# Side chains at the interface: a minibinder for a SnoaL-like protein

We start with a minibinder of 90 residues, folded into three helices and resting against a SnoaL-like domain-containing protein from Alteromonadaceae. Its long first helix supplies most of the interface, and the other two add support.

The target: MTVLDRFSTMYADICQITLDDLAYIYASNVTFVDPITTHHGLDDVQKYFANLLEQAERCQFDISMIAPVSSNSVTHIVNWTMNLKLKQSDKLITVDGNTQLTVKDDIIVYHKDYYDLGEMVYEHIPLLGFFVKKIKKRLAK

The starting binder: GRKEMVKLVEEDFKGFREELEESREFAKLIFDESVKLAGDTEENQKRKKEAYADVDEVVDAELAAFDAEEAEFVDVIENSTDEELQAYLN

Predicted structure:
């Protein structure tokens, strides 16, 4: 079982993981980057996931592709759709994104997520045009 | 009649404004949770305040557009002929 197989299994349902299992995915000196900040080392990544598990009711990644790439540092690109439900909200959050990975000796040493935080948030803002059409249709009956 | 149509439009726009305000609060919740994940530092609090301002700008612009559109609906309903109103609604 490769690290990419372990990665895929873990990300299919984040809320079912054991934090110690991250040691089989990420190197002790991993660099883990999200859109807001960078985490250095496995201990920081474990804290990050612990905070995520505290906040999330559901967190599942539908991986559509894992592709090897030729680069000095990045070895794989992962395309995914995240399905997230926070305990504090009734809304289901769905966002498309990708991850750049560096795999060395069957362990991840670099992980960087790319997703549009603004898109995730702004998709839930109602658009005037759709509401105007609905009102006109109702009043025309 | 025309008076009842105005009431329905005003109720619709009230509901849409409430929905828009809920979207504002949801966006801010996402930004709040993001700071908890990244760490509650002065830098991250500044980024959160900037994200709040960006969302407030978008939502405030939509609210202004909703106000203008509601005023147009009410004006047309109150002041147009039946033929003009039917054309407006199509």
């Amino acid at each position: 079982m490769t690290v990419l197989d372990r990665f895929s299994t873990m990300y299919a349902d984040i809320c079912q993981i054991t934090l110690d299992d991250l040691a089989y995915i990420y190197a002790s000196n991993v660099t883990f980057v999200d859109p807001i900040t960078t985490h250095h080392g496995l201990d920081d990544v474990q804290k990050y996931f612990a905070n995520l598990l505290e906040q999330a009711e559901r967190c599942q990644f539908d991986i559509s592709m894992i592709a090897p790439v030729s680069s000095n540092s990045v070895t794989h690109i992962v395309n995914w759709t995240m399905n997230l439900k926070l305990k504090q909200s009734d809304k289901l959050i769905t966002v498309d994104g990708n991850t750049q990975l560096t795999v060395k000796d069957d362990i991840i040493v670099y992980h960087k997520d790319y997703y549009d935080l603004g898109e995730m948030v702004y998709e839930h803002i109602p658009l005037l045009g759709f509401f105007v059409k609905k009102i006109k249709k109702r009043l025309a009956k | 009649g025309r008076k009842e149509m105005v009431k329905l439009v005003e109720e619709d726009f009230k509901g849409f404004r409430e929905e828009l305000e809920e979207s504002r609060e949801f966006a801010k919740l996402i930004f709040d949770e993001s700071v908890k994940l990244a760490g509650d530092t002065e830098e991250n609090q500044k980024r959160k305040k900037e994200a709040y301002a960006d969302v407030d700008e978008v939502v405030d612009a939509e609210l202004a557009a909703f106000d203008a559109e509601e005023a147009e609906f009410v004006d047309v309903i109150e002041n147009s002929t039946d033929e003009e109103l039917q054309a407006y609604l199509n």

Let's walk along helix 1. Early on, binder D12 forms a salt bridge with target R138, while F13 and F16 lie against target I135. In the middle, binder I30 and F31 meet target V121, and near the end, L37 touches target Y48, N51 and L52. Helices 2 and 3 help cover the target helix carrying K136 and L139.

Every structure and binding change here is a computer's prediction, not a measurement. We compare each candidate with the running best, which for now is the starting design.

## F31→H

Binder F31, in helix 1, rests on target V121, and we replace it with histidine. According to the prediction, F31→H makes the binder worse at holding the target.

The complex no longer has a reliable predicted arrangement, so we can't read new contacts. A polar ring is probably a poor partner for this hydrophobic patch. We leave the substitution behind.

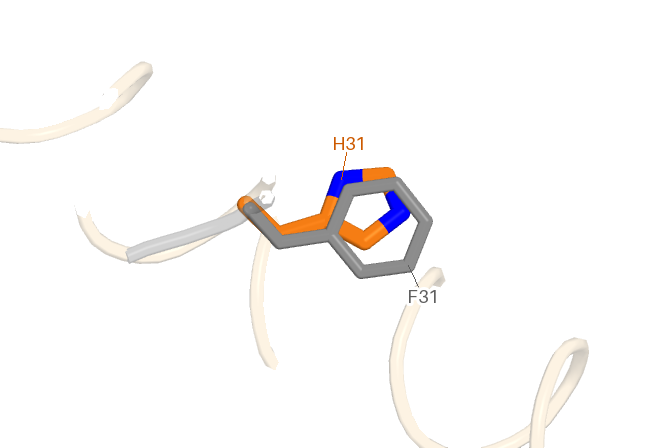
F31→H, with the old binder laid onto the new pose, the old side chain gray and the new one orange; target residues, blue in close-ups, are too distant to appear. Only one of the repeated predictions is pictured each time, with dashes for its possible hydrogen bonds; some don't hold up in repeat predictions, and the text doesn't count them.

## A38→Q

At the end of helix 1, binder A38 sits against target I36 and T37. The A38→Q mutant is expected to bind the target less avidly than the running best.

Its placement on the target is uncertain. Glutamine may simply be too long for a spot where a methyl group already reaches the surface, and alanine stays.

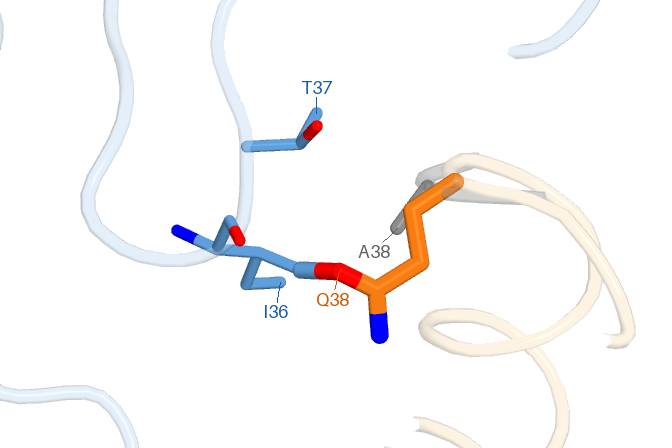
A38→Q beside target I36 and T37.

## F26→M

Binder F26, midway along helix 1, lies among target S89, K91, I93 and H124. Following F26→M, this binder is predicted to bind the target less tightly.

We get no trustworthy picture of the new contacts. Methionine is still hydrophobic, so the loss may reflect shape: a flexible chain can't cover the surface as a flat, rigid ring does. We keep F26.

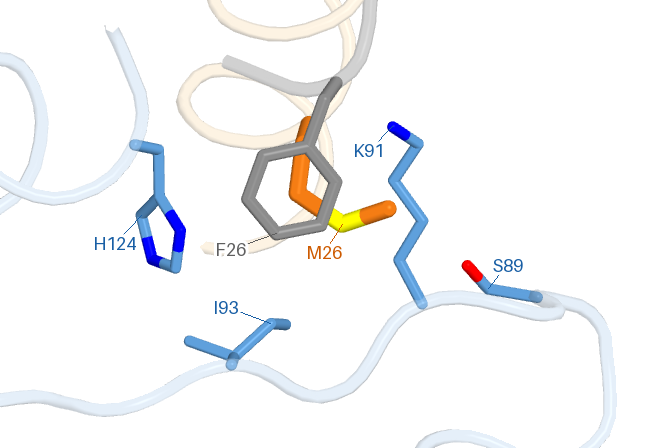
F26→M among target S89, K91, I93 and H124.

## A27→Y

Next door, binder A27 only grazes target V121, and we try tyrosine. For this binder, A27→Y hinders predicted binding.

The binder can't be placed with confidence. A plausible reading is that the helix passes too close to the target to admit a large ring. Alanine stays.

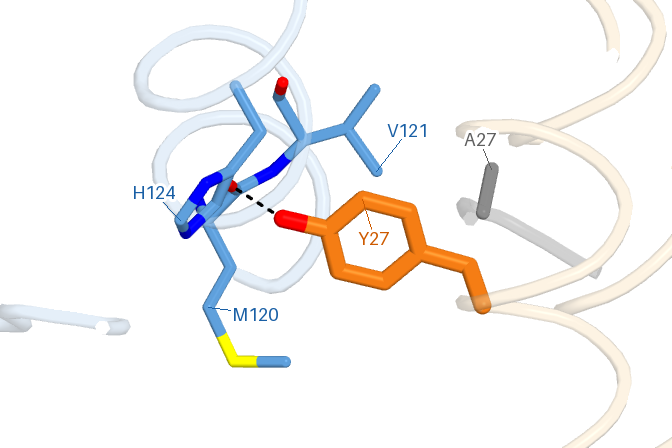
A27→Y near target M120, V121 and H124.

## E33→F

Further along helix 1, binder E33 leans on target Q55. Should E33→F be adopted, the prediction is that the target will be held far more tightly.

The phenylalanine keeps Q55 and reaches target L52, L84 and L86. Elsewhere, binder S34 meets target L117 and binder K36 forms a salt bridge with target E54, though binder S23 loses its hydrogen bond to the backbone of target H124. The gain probably comes from seating a hydrophobic ring among leucines, where a carboxylate is costly to bury. This becomes the running best.

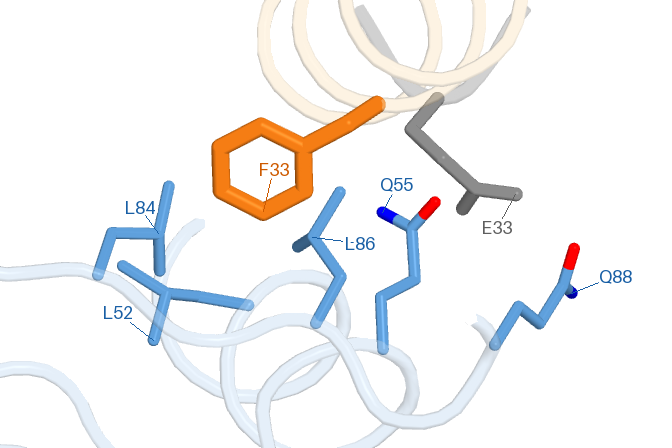
E33→F with target L52, Q55, L84, L86 and Q88.

## L8→E

In the running best, binder L8, early in helix 1, touches target R138 and makes a backbone hydrogen bond to it. According to the prediction, L8→E leaves the binder about as good at holding the target.

The glutamate forms a salt bridge with R138 in place of those contacts. That looks like an even trade, perhaps because water competes for both charges. We keep leucine.

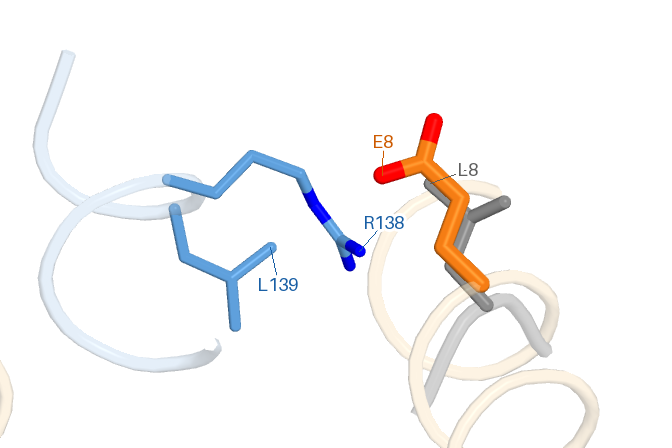
L8→E beside target R138 and L139.

## D32→E

Binder D32, in helix 1, just brushes target Q55. The D32→E mutant is expected to bind the target much as the running best does.

The longer acid still only skims Q55. Binder F33 picks up target M120, while the salt bridge from binder K36 to target E54 disappears. Keeping the same charge at the rim seems to matter little, and D32 stays.

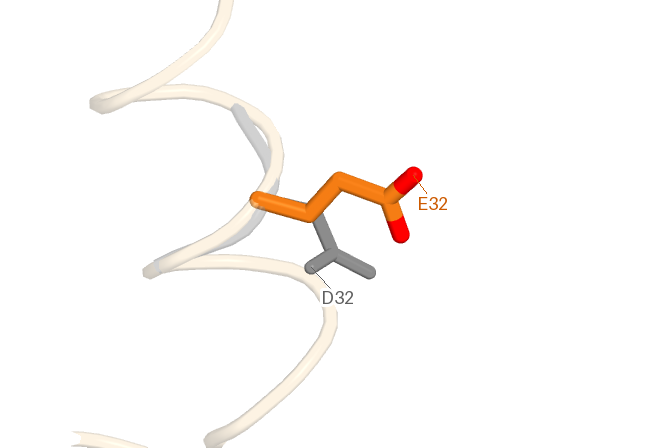
D32→E, with no target residue near enough to be drawn.

## M5→R

Near the start of helix 1, binder M5 lies against target L139. Following M5→R, this binder is predicted to bind about as tightly as the running best.

Arginine keeps that contact and adds a hydrogen bond to the backbone of L139. Its carbon chain presumably stands in for methionine, while the new bond may only replace one with water. We stay with M5.

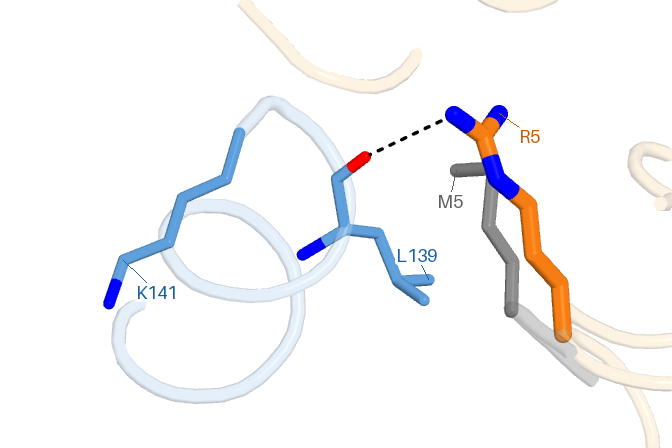
M5→R beside target L139 and K141.

## V58→R

Now to helix 2, where binder V58 touches target Y122. For this binder, V58→R is roughly neutral for computed binding.

Arginine still lies against Y122. Binder D54 gains a hydrogen bond to that tyrosine, and binder V59 settles against target I125. The contacts don't explain why these additions bring no benefit. Valine stays.

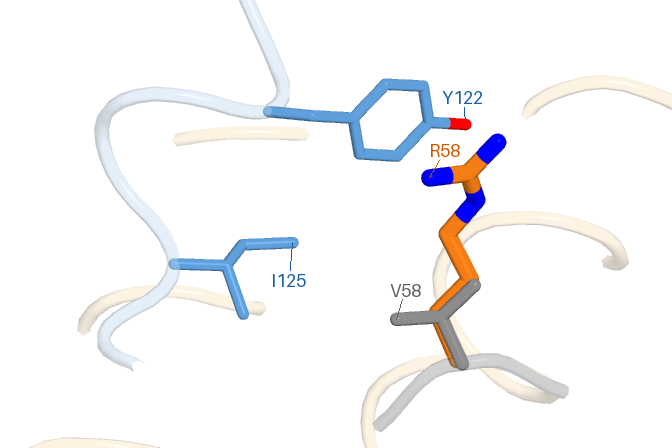
V58→R with target Y122 and I125.

## A27→L

We return to binder A27 and its glancing contact with target V121, this time with leucine. Should A27→L be adopted, the target is expected to be held more weakly.

Leucine does reach target V121 and I125, and binder S23 regains its hydrogen bond to the backbone of target H124. But binder S23, I30 and F31 lose their contacts with target I125, V121 and L117, respectively. Together with the tyrosine result, this suggests that bulk here props the neighbours off the surface. We keep A27.

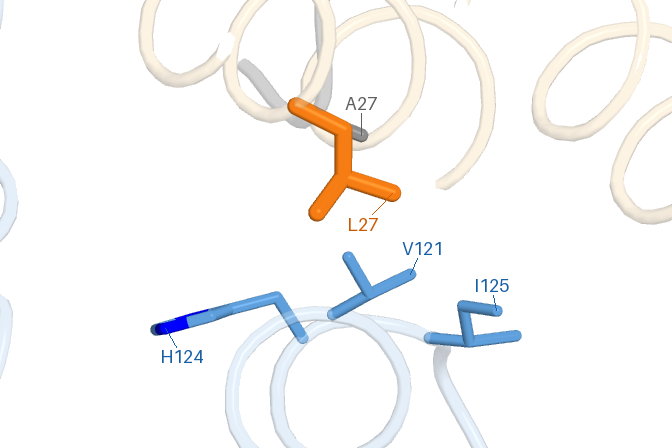
A27→L among target V121, H124 and I125.

## V59→I

Binder V59, in helix 2, is just within reach of target I125. According to the prediction, V59→I makes the binder no clearly better or worse at holding the target.

Isoleucine makes fuller contact with I125, and binder S23 bonds to the backbone of target H124. An extra carbon probably buries too little surface to matter, and we don't carry it forward.

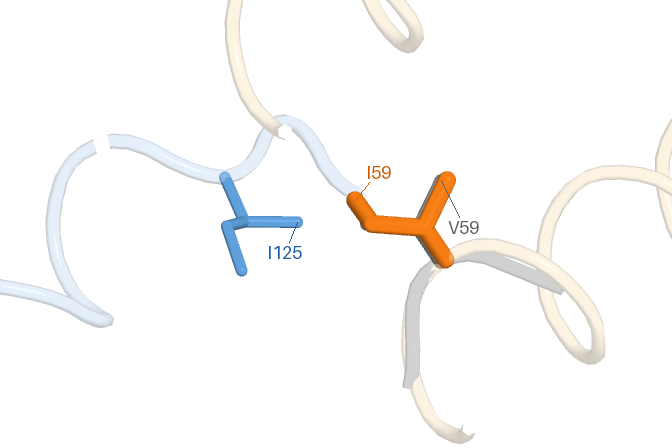
V59→I beside target I125.

## F31→V

Back in helix 1, binder F31 now touches target L117 and V121, and we try valine. The F31→V mutant is expected to bind the target more avidly than the running best.

Valine keeps V121 and gives up L117. Meanwhile, binder F33 reaches target M120, and binder R47 meets target I36. A compact hydrophobic residue may let the surrounding interface settle, whereas histidine, tried on the starting design, is polar and still has a ring. The running best is now F31→V/E33→F.

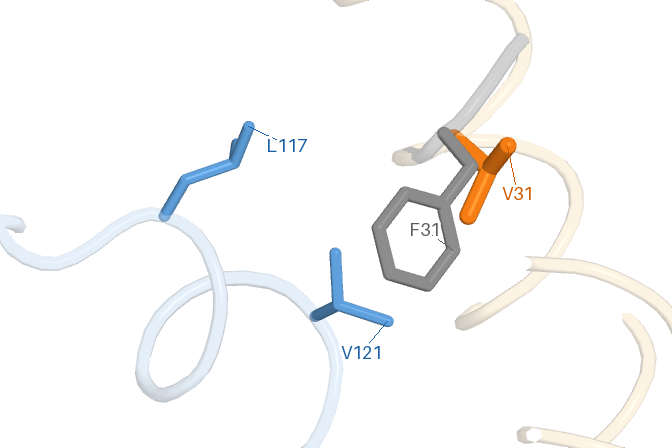
F31→V with target L117 and V121.

## I30→G

Its neighbour, binder I30, nestles against target I93, M120 and V121. Following I30→G, this binder is predicted to bind the target less tightly.

Glycine loses I93 and scarcely reaches M120 or V121, and binder L29 parts from target L86. Removing the side chain likely leaves a hydrophobic gap, and glycine may also loosen the helix. Isoleucine stays.

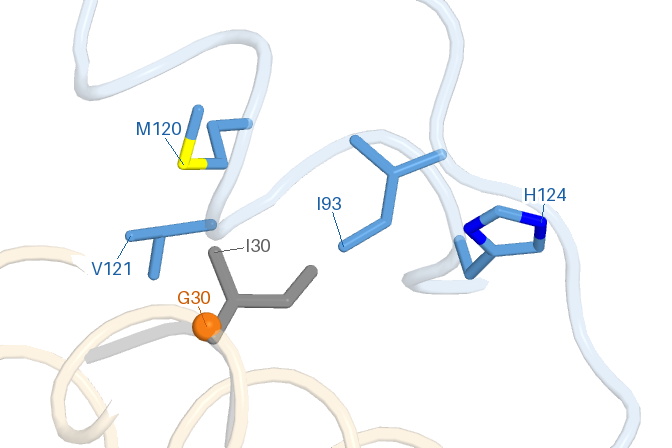
I30→G among target I93, M120, V121 and H124.

## Y88→F

In helix 3, binder Y88 rests on target K136 and makes a backbone hydrogen bond to it. For this binder, Y88→F is predicted to be essentially binding-neutral.

Both interactions survive, which suggests that neither needs the tyrosine's hydroxyl. The running best is unchanged.

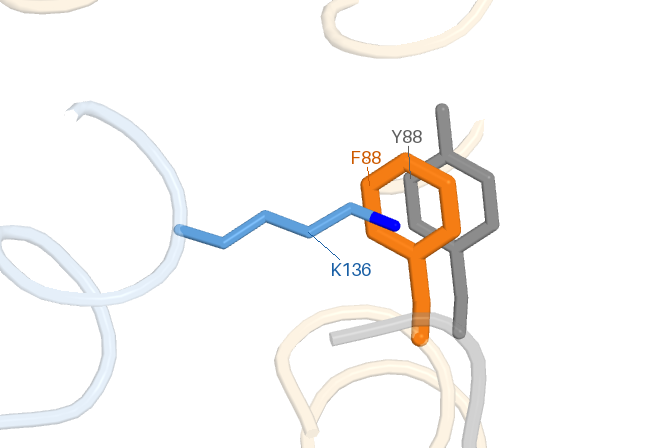
Y88→F beside target K136.

## L89→A

Beside it, binder L89 touches target K136, L139 and A140. Should L89→A be adopted, the target is expected to be held about equally tightly.

Alanine retains L139 and A140 but loses K136. Binder I77 comes into contact with target L139 as binder M5 leaves it, and Y88 loses its backbone hydrogen bond. This end of the interface seems able to rearrange around a smaller residue. We keep L89.

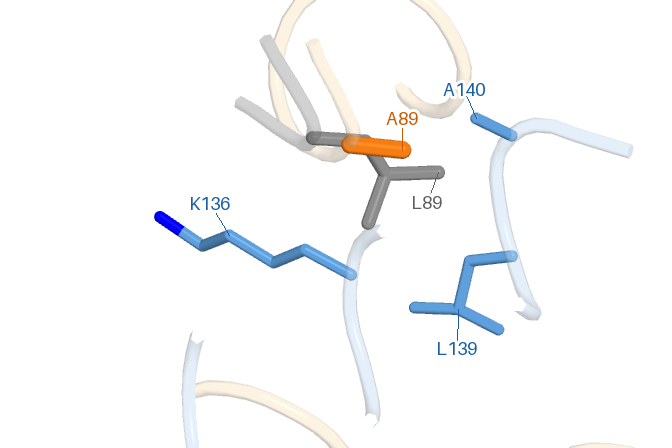
L89→A with target K136, L139 and A140.

## A38→S

Binder A38 still sits against target I36 and T37, and now we try serine. According to the prediction, A38→S makes little difference to the binder's hold on the target.

Serine keeps I36, loses T37 and forms a hydrogen bond with target D34. Set beside the glutamine result on the starting design, this suggests that size matters more here than polarity. Alanine stays.

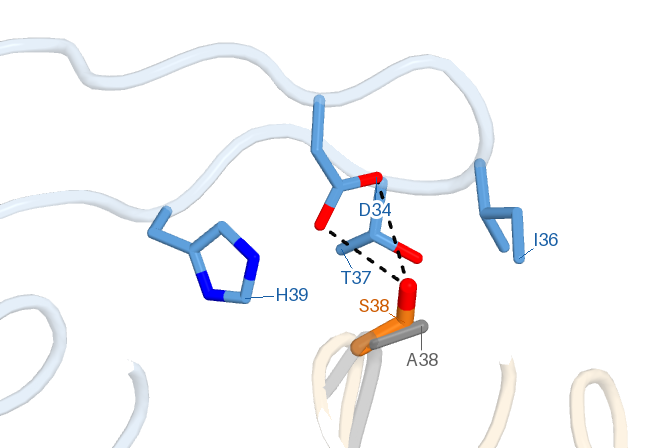
A38→S near target D34, I36, T37 and H39.

## F66→A

In helix 2, binder F66 lies against target L128 and F131. The F66→A mutant is expected to bind the target more avidly than the running best.

Alanine itself only grazes L128, so look at helix 1. Binder D12 gains target F131, and binder F16 gains target P126 and L127 while leaving I135. Removing the ring may give F16 room to lie along that target loop. We carry this forward, giving F31→V/E33→F/F66→A.

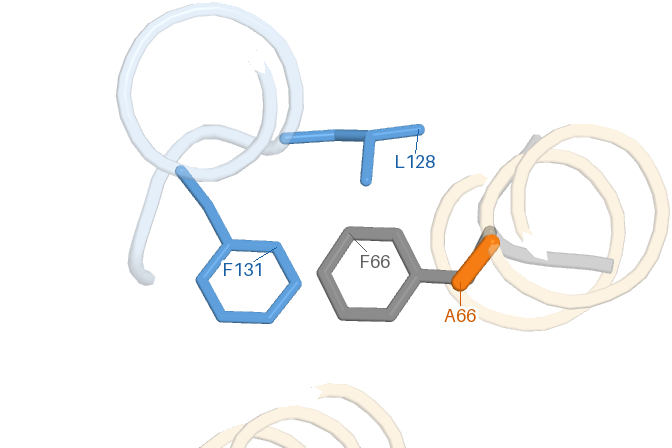
F66→A with target L128 and F131.

## Y88→F, revisited

In this running best, binder Y88 touches target K136 without the backbone hydrogen bond. Following Y88→F, this binder is predicted to bind about as tightly as before.

Phenylalanine keeps the contact, and the backbone bond returns. The hydroxyl again appears dispensable, but removing it offers no clear gain, so tyrosine stays.

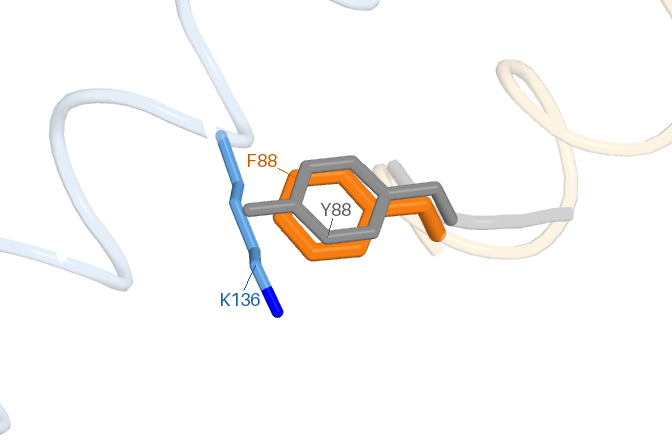
Y88→F next to target K136.

## R47→K

Binder R47, in helix 2, leans on target I36 and forms a hydrogen bond with its backbone. For this binder, R47→K is close to neutral for predicted binding.

Lysine preserves the hydrogen bond and loses the packing, which therefore seems to contribute little. We keep arginine.

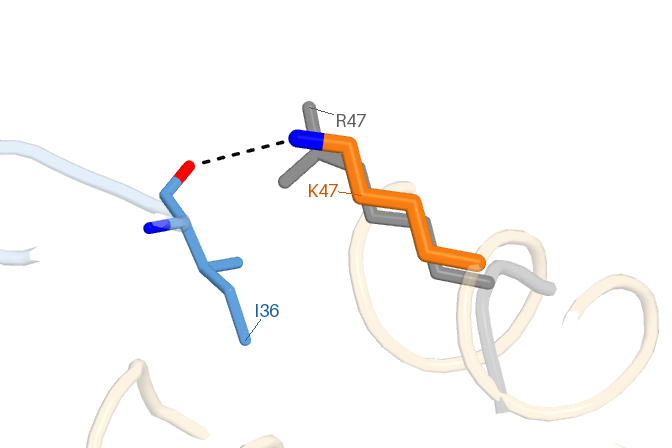
R47→K beside target I36.

## The resulting design

The best design overall is F31→V/E33→F/F66→A. It is predicted to bind far better than the starting design, and its interface is modelled with confidence.

Its sequence: GRKEMVKLVEEDFKGFREELEESREFAKLIVDFSVKLAGDTEENQKRKKEAYADVDEVVDAELAAADAEEAEFVDVIENSTDEELQAYLN

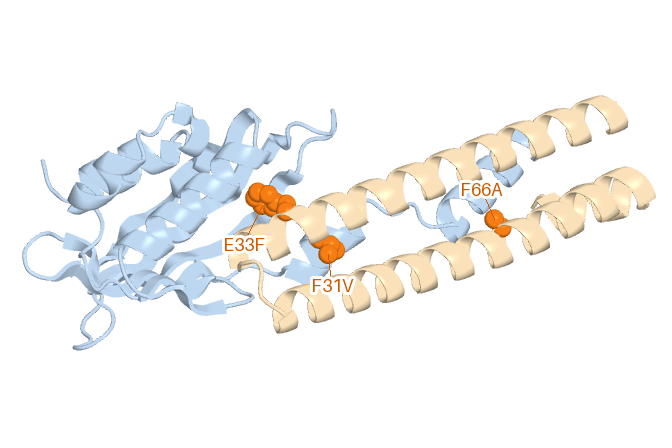
The whole final complex, with the target pale blue, the binder pale orange and the side chains of F31→V/E33→F/F66→A as orange spheres.

So what does this target want? The predictions favor a well-fitted hydrophobic face on the second half of helix 1. Binder position 33 does far better with phenylalanine than with glutamate, reaching target L52, L84 and L86. Position 30 favors a substantial hydrophobic side chain against target I93, M120 and V121, and position 26 prefers an aromatic ring to methionine. Binder F13, F16, L37 and F73 also line the modelled interface, though no candidate tests them.

Around those anchors, the predictions favor small side chains: alanine at binder positions 27 and 66, valine at 31, and alanine or serine at 38. Positions 5, 8, 32, 47, 58, 59, 88 and 89 tolerate the substitutions we try, and a new hydrogen bond or salt bridge there brings no clear computed gain.

What the predictions advise against is bulk at 27, a long side chain at 38, a polar ring at 31 and glycine at 30. They favor filling the target's hydrophobic patches with side chains that leave their neighbours room to reach the surface too.